Designing a nanobody against a bacterial stress-response A/B barrel protein

A surface that mixes oily and polar groups sets a binder two tasks: it must cover the nonpolar side chains, and it must replace the hydrogen bonds that polar groups lose when water is displaced. This site on a bacterial stress-response A/B barrel domain-containing protein posed both. Its strands carried methionines beside threonine, glutamine and asparagine, and its loops added charged and aromatic residues.

Target sequence: MKSITVQIQPEKSPGIDLARLTELFTALAGRAELVQHHAFDSGTDGGADFNFTFGTRNAGELWRAIVDLIYQAPEHKTHMASASMAMCSGESGWYAYIQLFHRDPSVPVVSAPGI

Starting nanobody: EVQLLESGGGLVQAGDSLRLSCAASGRIPSDYRMGWFRQAPGKEREFVAAISWSGGSTYYADSVKGRFTISRDNAKNTVYLQMNSLKPEDTAIYYCAATPGVFRIGGERRFVPWYWGQGTQVTVSS

In silico complex, binder last:
């Protein structure tokens, strides 16, 4: 089973509505056709970070849903562009993560996870 | 394009020390982590140590804490891994890596490497 993790560092985009984004991620976690399990974690590694992890049997559809719900939403788009990164777990037994989004535009990303 | 080149591997005896070096070419953004992973024969690649490019934070796998020290020299664009009190179970290919981010998954840090070196062999005999 693959997973997608979205990380938000709210200090990188003042005015980001983390409470509303958390509500949207929580609602997404309730879509049983897309999300089999989830975990939300926070910490500090040079700033506050909030990590939203979703276990899925359909990573492509889940990522499309996240993009439509959050990254393409006008009220969130600019904040996510500055404050977030996202990755998909691979199938291999070693670190084979796919970078789905990164706030640094020089980081190569995959526009859709290969499934 | 970032390229990473490891050096300093070799054959040593248990209890010995080694120092690995990783020279980076190209620009490394300031919010990256540089680090080391290792892969023993027949095992999955595992995290060893990481350092922020600014040098303010270091991270270690539990299996190496107190024995290994990661450091950097920004003038030489180089990251070092000082490995002390080496054990046979430290035998592996050691890979330098650059990670554009650090995630938290299930309460644990996950360093997501984007750039890898070719690896350097470390062999610790009893």
């Amino acid at each position: 089973m693959k997973s997608i993790t979205v990380q938000i560092q709210p200090e990188k985009s003042p005015g980001i509505d983390l409470a509303r984004l958390t509500e949207l991620f929580t609602a997404l976690a309730g879509r049983a056709e897309l999300v089999q399990h989830h975990a939300f974690d926070s910490g500090t590694d040079g700033g506050a970070d909030f990590n939203f992890t979703f276990g899925t049997r359909n990573a492509g559809e889940l990522w499309r849903a996240i993009v439509d719900l959050i990254y393409q939403a006008p009220e969130h788009k600019t904040h996510m562009a500055s404050a977030s990164m996202a990755m998909c777990s691979g199938e291999s037994g070693w670190y084979a993560y796919i970078q789905l989004f990164h706030r640094d535009p020089s980081v190569p990303v995959v526009s859709a996870p290969g499934i | 394009e970032v390229q990473l080149l490891e050096s300093g591997g070799g054959l040593v005896q248990a209890g010995d020390s080694l120092r690995l070096s990783c020279a980076a070419s190209g620009r490394i953004p300031s919010d990256y982590r540089m680090g080391w992973f290792r892969q023993a024969p027949g095992k999955e690649r595992e995290f060893v140590a990481a350092i922020s490019w600014s040098g303010g934070s270091t991270y270690y796998a539990d299996s190496v804490k107190g024995r290994f020290t990661i450091s950097r020299d920004n003038a030489k664009n180089t990251v070092y891994l000082q490995m002390n009190s080496l054990k046979p179970e430290d035998t592996a290919i050691y890979y330098c890596a650059a990670t554009p981010g650090v995630f938290r998954i299930g309460g644990e840090r996950r360093f997501v490497p984007w750039y890898w070196g070719q690896g350097t062999q470390v062999t610790v005999s009893s």

All structures and binding outcomes here were computed, and none was measured in an assay. Numbering is sequential along each chain, with no antibody scheme applied, and residues belong to the nanobody unless assigned to the target. Each trial edited the best design so far, called the template.

Trial 1. G107L/V112R/Y115L altered CDR3, the third binding loop. The G107 backbone had hydrogen-bonded to target D41, V112 had rested on target Y97, and Y115 had grazed target P108. The prediction was a large loss in affinity, and the template was kept. No reliable binding pose emerged. Crowding at the glycine or a charge at a nonpolar contact may have been responsible.

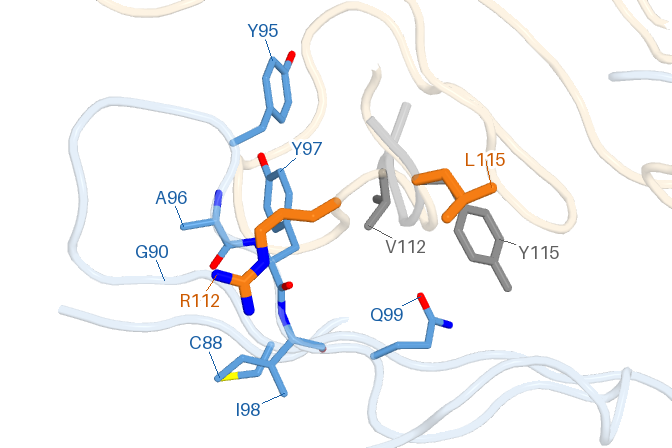
V112R and Y115L are overlaid on the template's pose near target Y95, Y97 and Q99, with old side chains gray, new ones orange and target residues blue. The close-ups each come from a single predicted structure, whose polar contacts are dashed; the discussion ignores those that don't recur across predictions.

Trial 2. V102F/R110K/F111V replaced a valine whose backbone bonded to target Q7 and two residues lightly touching target Y95, with R110 also near target Y97. The edits were predicted to be strongly destabilizing for binding and were dropped. F102 kept the bond and met target D45, while K110 and V111 settled against target W94. I105 lost target M87, and F37 traded target Y95 for W94, suggesting that the new contacts came at the expense of better ones.

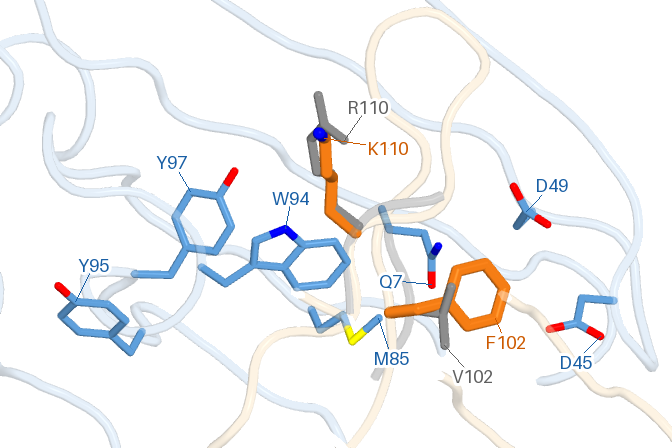
V102F and R110K are shown with target Q7, D45, W94 and Y95.

Trial 3. I105Q changed a CDR3 side chain lying against target T5 and M87. Modelled binding suffered greatly, so isoleucine stayed. Glutamine hydrogen-bonded to target T5 but gave up the original packing. The new bond apparently could not repay the loss of a fitted nonpolar surface and the cost of stripping water from an amide.

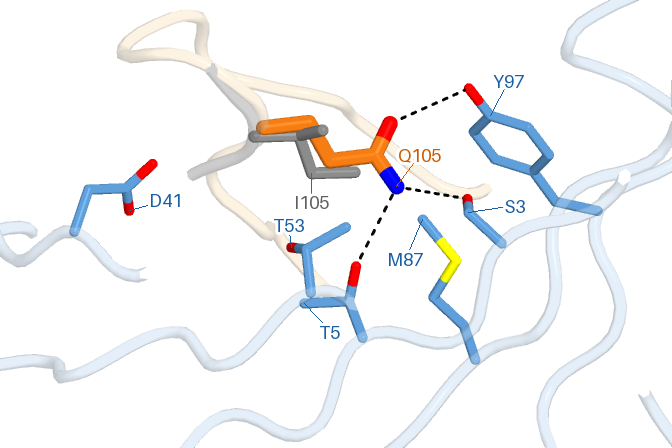
I105Q is shown with target T5, T53 and M87.

Trial 4. F103I replaced a CDR3 ring that spanned target strand residues T5, Q7, M85, A86 and M87. A large loss in affinity was expected, and the template stood. The variant could not be placed with confidence. Since both side chains are nonpolar, shape probably mattered: a short, branched group cannot cover the same area as a flat ring.

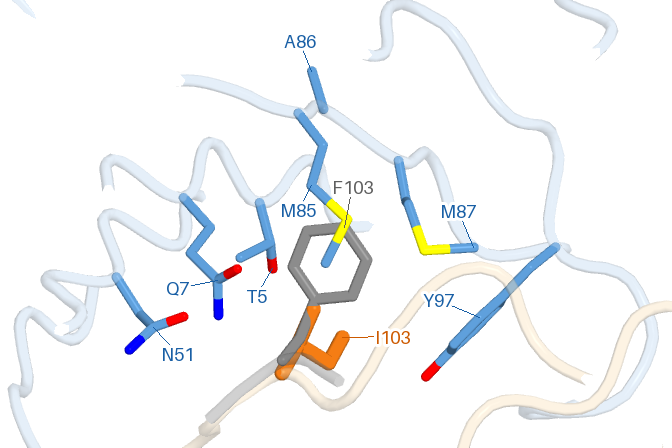
F103I is shown with target T5, Q7, M85, A86 and M87.

Trial 5. S52N/F103Y/W114H changed that same ring, a CDR2 serine with no persistent contact, and a tryptophan lying on target Q99 and P108. The computed verdict was stabilizing for binding, and this variant became the template. Y103 retained the ring's contacts and added hydrogen bonds to target Q99 and the target A86 backbone. H114 kept only target P108, and N52 remained unengaged. The tyrosine hydroxyl plausibly helped by satisfying polar groups beside the methionines, although its effect was not isolated.

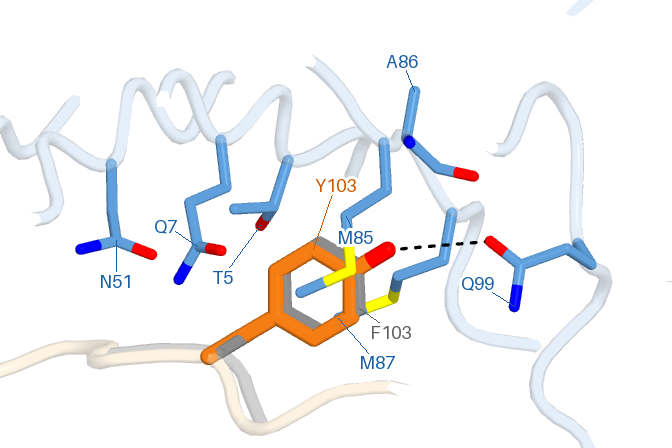
F103Y is shown with target M85, A86, M87 and Q99.

Trial 6. G101K/Y103R/R110Y replaced the tyrosine on the target strands, a glycine grazing target M85 and H102, and an arginine now bonded to target Y97. Predicted binding suffered severely, and the edits were discarded. No dependable pose was found. Placing positive charges by the methionine patch while removing its covering ring was a likely cause.

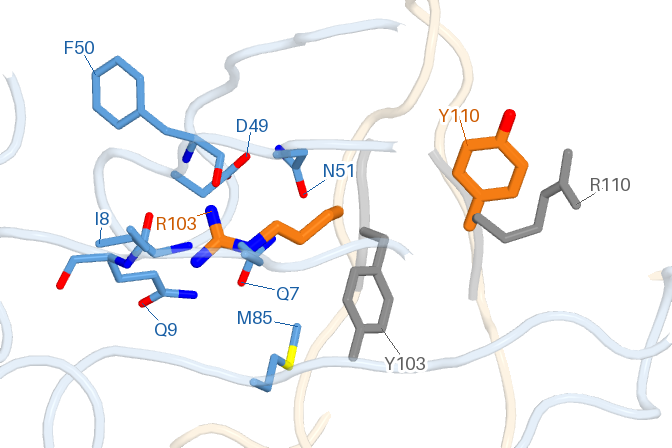
Y103R and R110Y are overlaid on the template's pose near target Q7, D49, N51 and M85.

Trial 7. Y115W enlarged a ring that only brushed target S106 and P108. The prediction showed no real difference in affinity, so the template was unchanged. Tryptophan made the same glancing contacts, while framework R45 lost its contact with target W94. Position 115 seemed too peripheral for the extra surface to count.

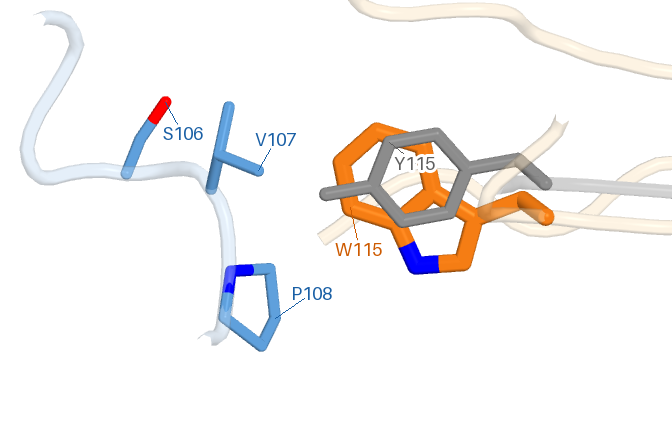
Y115W is shown with target S106, V107 and P108.

Trial 8. V112L lengthened the side chain resting on target Y97. It was computed to be neutral for binding and was not retained. Leucine kept that contact and also reached target M87. There was apparently room for a larger aliphatic group, but little reward for filling it.

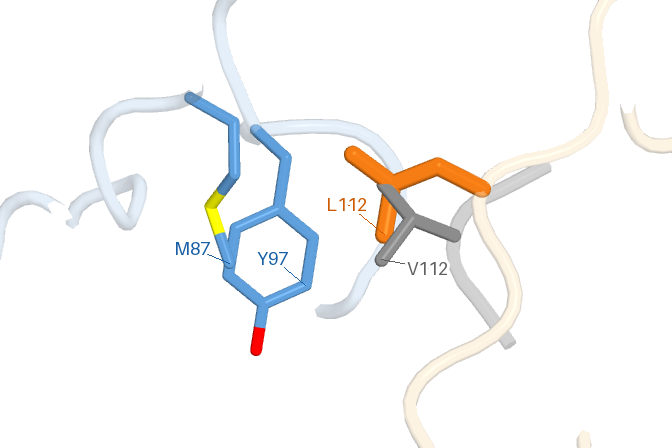
V112L is shown with target M87 and Y97.

Trial 9. R33A/Y103R/R104K replaced the strand-covering tyrosine and two arginines. R33, in CDR1, had bonded to the target D45 backbone; R104 had lain along target D41 and G43, its backbone bonded to target N51. Modelled binding deteriorated sharply, leaving the template in place. Again no credible pose emerged. Y103R, shared with trial 6, was a reasonable suspect, though never tested alone.

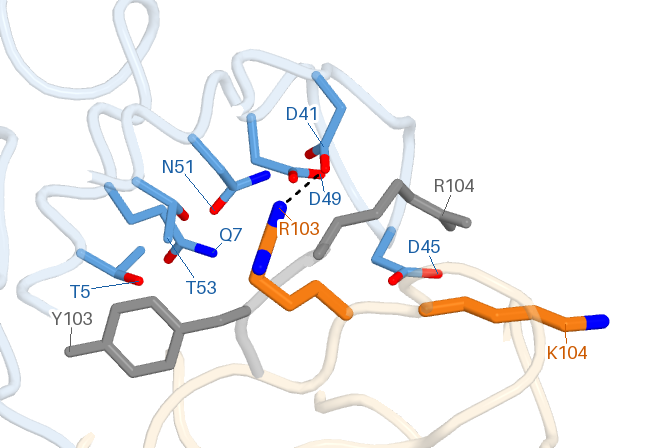
Y103R and R104K are shown with target Q7, D41, D49 and N51.

Trial 10. G101D/Y103L/I105F changed the tyrosine, the glycine near target M85 and H102, and the isoleucine on target T5. A loss in affinity was predicted, and the variant was set aside. D101 bonded to target H102 and formed a salt bridge with target R103, while L103 and F105 reached target W94. However, the pose shifted, and the tyrosine's hydrogen bonds vanished along with the P100 backbone bond to target H102. These losses may have outweighed the gains.

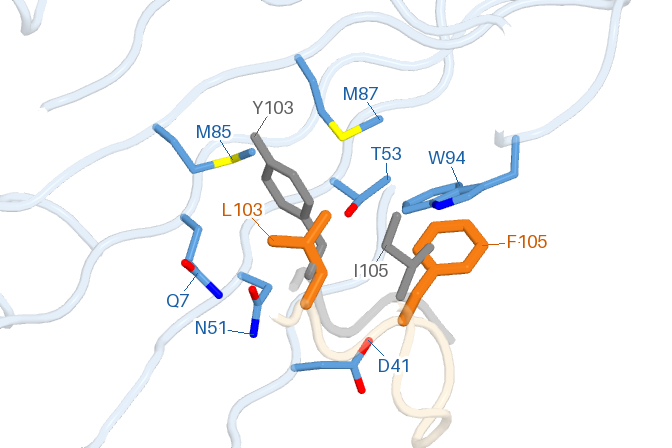
Y103L and I105F are shown with target T53, M85, M87 and W94.

Trial 11. P100G/G101S/V112I altered a proline against target H102 and V107, the lightly engaged glycine beside it, and the valine on target Y97. The modelled effect on binding was neutral, so the template remained. G100 lost the proline's packing and backbone bond, but S101 bonded to target Q99 and H102, and I112 added target M87. Gains and losses perhaps cancelled.

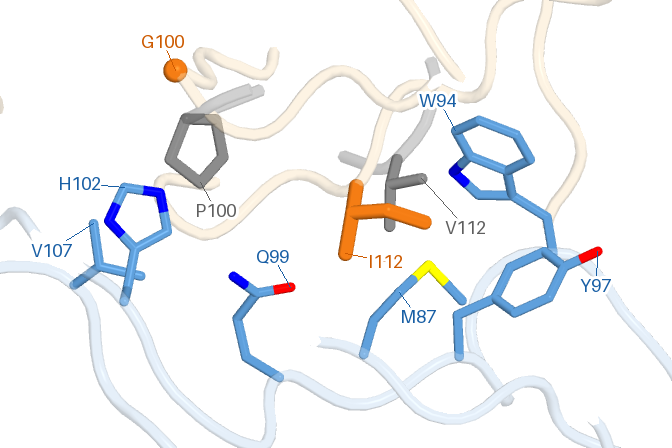
P100G and V112I are shown with target M87, Y97, H102 and V107.

Trial 12. Y103D/R104S/G106E replaced the ring over the target methionines, the arginine along target D41 and G43, and a glycine whose backbone bonded to target D41. Predicted binding suffered heavily, and nothing was carried forward. The pose was uncertain. The new carboxylates probably suited neither the nonpolar patch nor the acidic neighbourhood of target D41, D45 and D49.

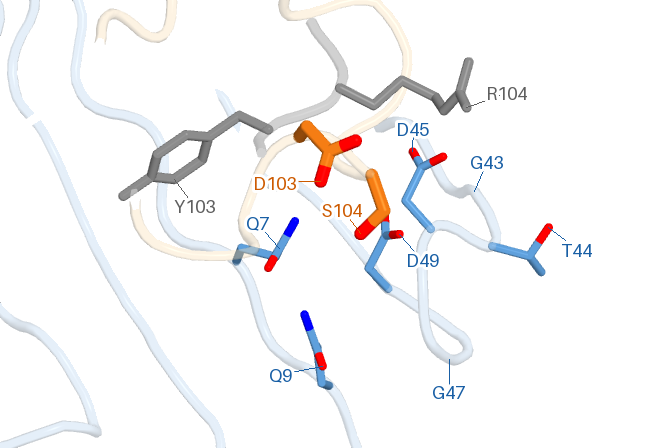
Y103D and R104S are overlaid on the template's pose near target Q7, G43, D45 and D49.

Trial 13. Y103L/G106R/H114G changed the same ring and glycine, together with the histidine touching target P108. Affinity was expected to fall, and the template was kept. L103 still contacted the target methionines but lacked the tyrosine's hydrogen bonds. R106 preserved its backbone bond and reached target H37 and A39, whereas G114 had no lasting contact. The additions at 106 seemingly failed to offset the losses at 103 and 114.

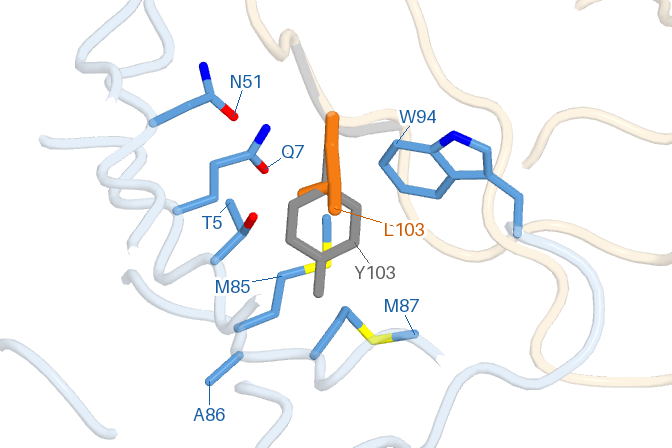
Y103L is shown with target T5, Q7, M85, M87 and W94.

Trial 14. R33K/G106I/R109K changed the glycine bonded to target D41 and two arginines engaging target D45, R33 at its backbone and R109 by a salt bridge. The combination was computed to destabilize binding and was dropped. K109 disengaged, although K33 formed its own bridge to target D45, and I106 kept the backbone bond while touching target A39. Lysine may have been a poor substitute for arginine's broad guanidinium group, but the contacts did not clearly explain the decline.

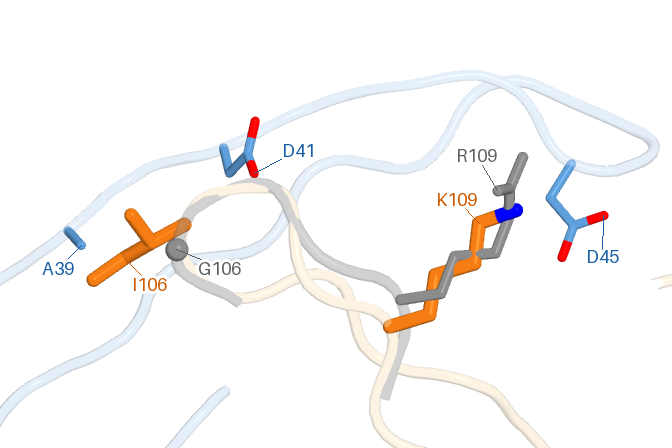
G106I and R109K are shown with target A39, D41 and D45.

Trial 15. R33H changed only the arginine bonded to the target D45 backbone. Predicted binding improved, and the variant became the template. Histidine itself scarcely reached target D45, but N52 and S57 of CDR2 now hydrogen-bonded to that aspartate in place of Y59, and R104 gained a salt bridge to target D49. The shorter side chain probably acted indirectly, giving its neighbours room to engage.

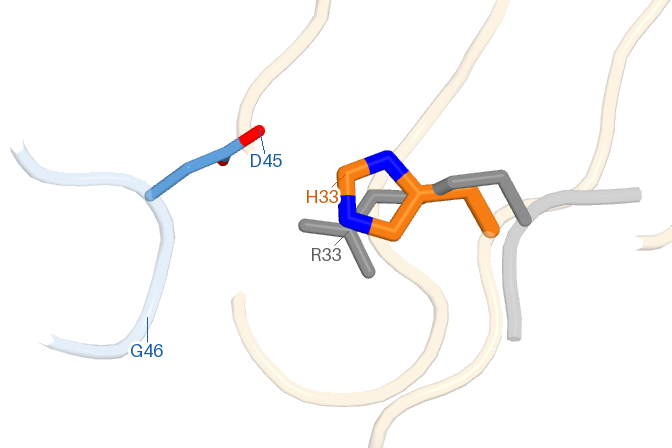
R33H is shown with target D45 and G46.

Trial 16. D31E/P100L/Y115W changed a CDR1 aspartate paired with target K12 and R103, the proline on target H102 and V107, and a tyrosine by then lacking steady contact. The prediction was a gain in affinity, and all three edits entered the template. E31 kept the salt bridges. L100 retained the proline's contacts, reached target D104 and made a backbone bond to target H102, while W115 only skimmed target S106 and V107. Elsewhere, the P113 backbone bonded to target Y97 and H114 to target Q99, though Y103 lost its bond to target A86. Because Y115W had been neutral earlier, the other edits were the likelier contributors, but their effects could not be separated.

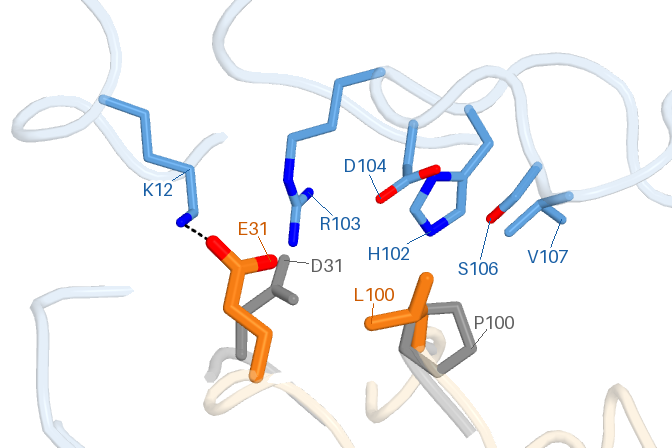
P100L and D31E are shown with target K12, H102, R103, D104 and V107.

Trial 17. R104M/R109W/R110S removed three CDR3 arginines. R104 had stretched along target S42, G43 and N51, bonding to the target T44 backbone and pairing with target D49. R109 had paired with target D45, and R110 had leaned on target W94. The computed verdict was strongly destabilizing, so the template stood. No trustworthy pose remained, plausibly because the target's acidic patch had lost its countercharges.

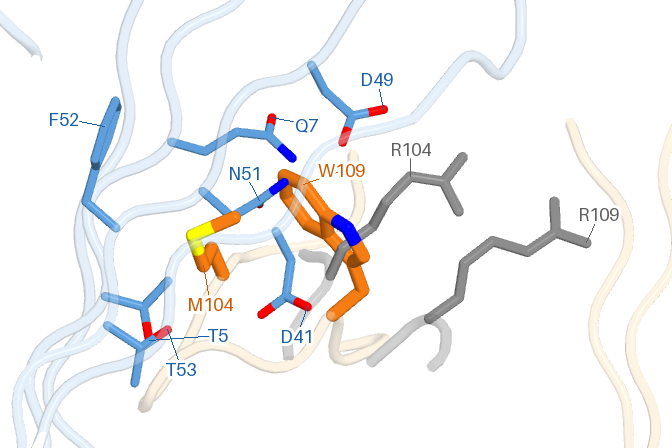
R104M and R109W are overlaid on the template's pose near target D41, D49 and N51.

Trial 18. I105S shortened the side chain resting on target T5. Modelled binding suffered greatly, and isoleucine was retained. Serine left that contact and only grazed target D41 and T53. Together with I105Q, this suggested a need for nonpolar bulk that neither a long nor a short polar group could meet.

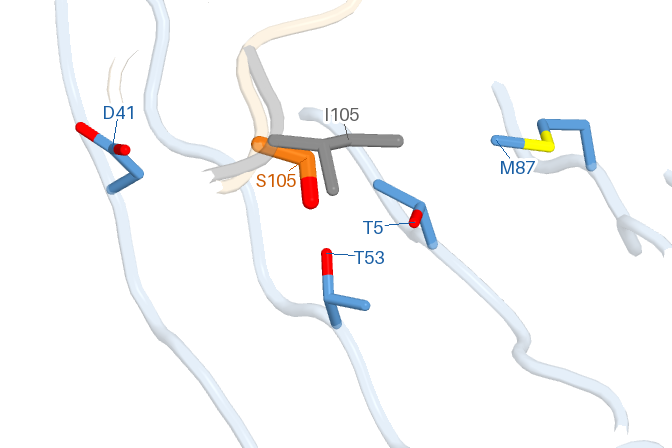
I105S is shown with target T5, D41, T53 and M87.

The best design overall came from trial 16. It carried D31E/R33H/S52N/P100L/F103Y/W114H/Y115W, had a confidently modelled interface, and was predicted to bind far better than the starting nanobody.

Final sequence: EVQLLESGGGLVQAGDSLRLSCAASGRIPSEYHMGWFRQAPGKEREFVAAINWSGGSTYYADSVKGRFTISRDNAKNTVYLQMNSLKPEDTAIYYCAATLGVYRIGGERRFVPHWWGQGTQVTVSS

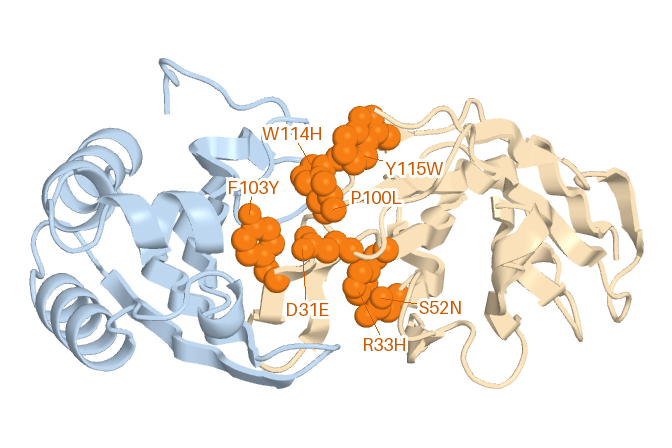
The final complex is shown with the target pale blue, the nanobody pale orange and the side chains that differ from the start as orange spheres.

The predictions favored an interface carried by CDR3, with an aromatic ring at 103 over target M85 and M87 and isoleucine at 105 against target T5. In the best design that ring was tyrosine, which also bonded to target Q99. Arginines at 104 and 109 answered target D49 and D45, while the backbones of V102, R104, G106 and G107 fastened the loop to target Q7, N51 and D41.

Around this core, the favored arrangement had an acid at 31 facing target K12 and R103, histidine at 33 with small polar residues at 52 and 57 near target D45, and aliphatic groups at 100 and 112. Framework F37, R45, F47 and W116 covered target W94 and Y95. The predictions argued against polar residues at 105, charged or aliphatic replacements at 103, and combinations that removed the arginine at 104 or 109.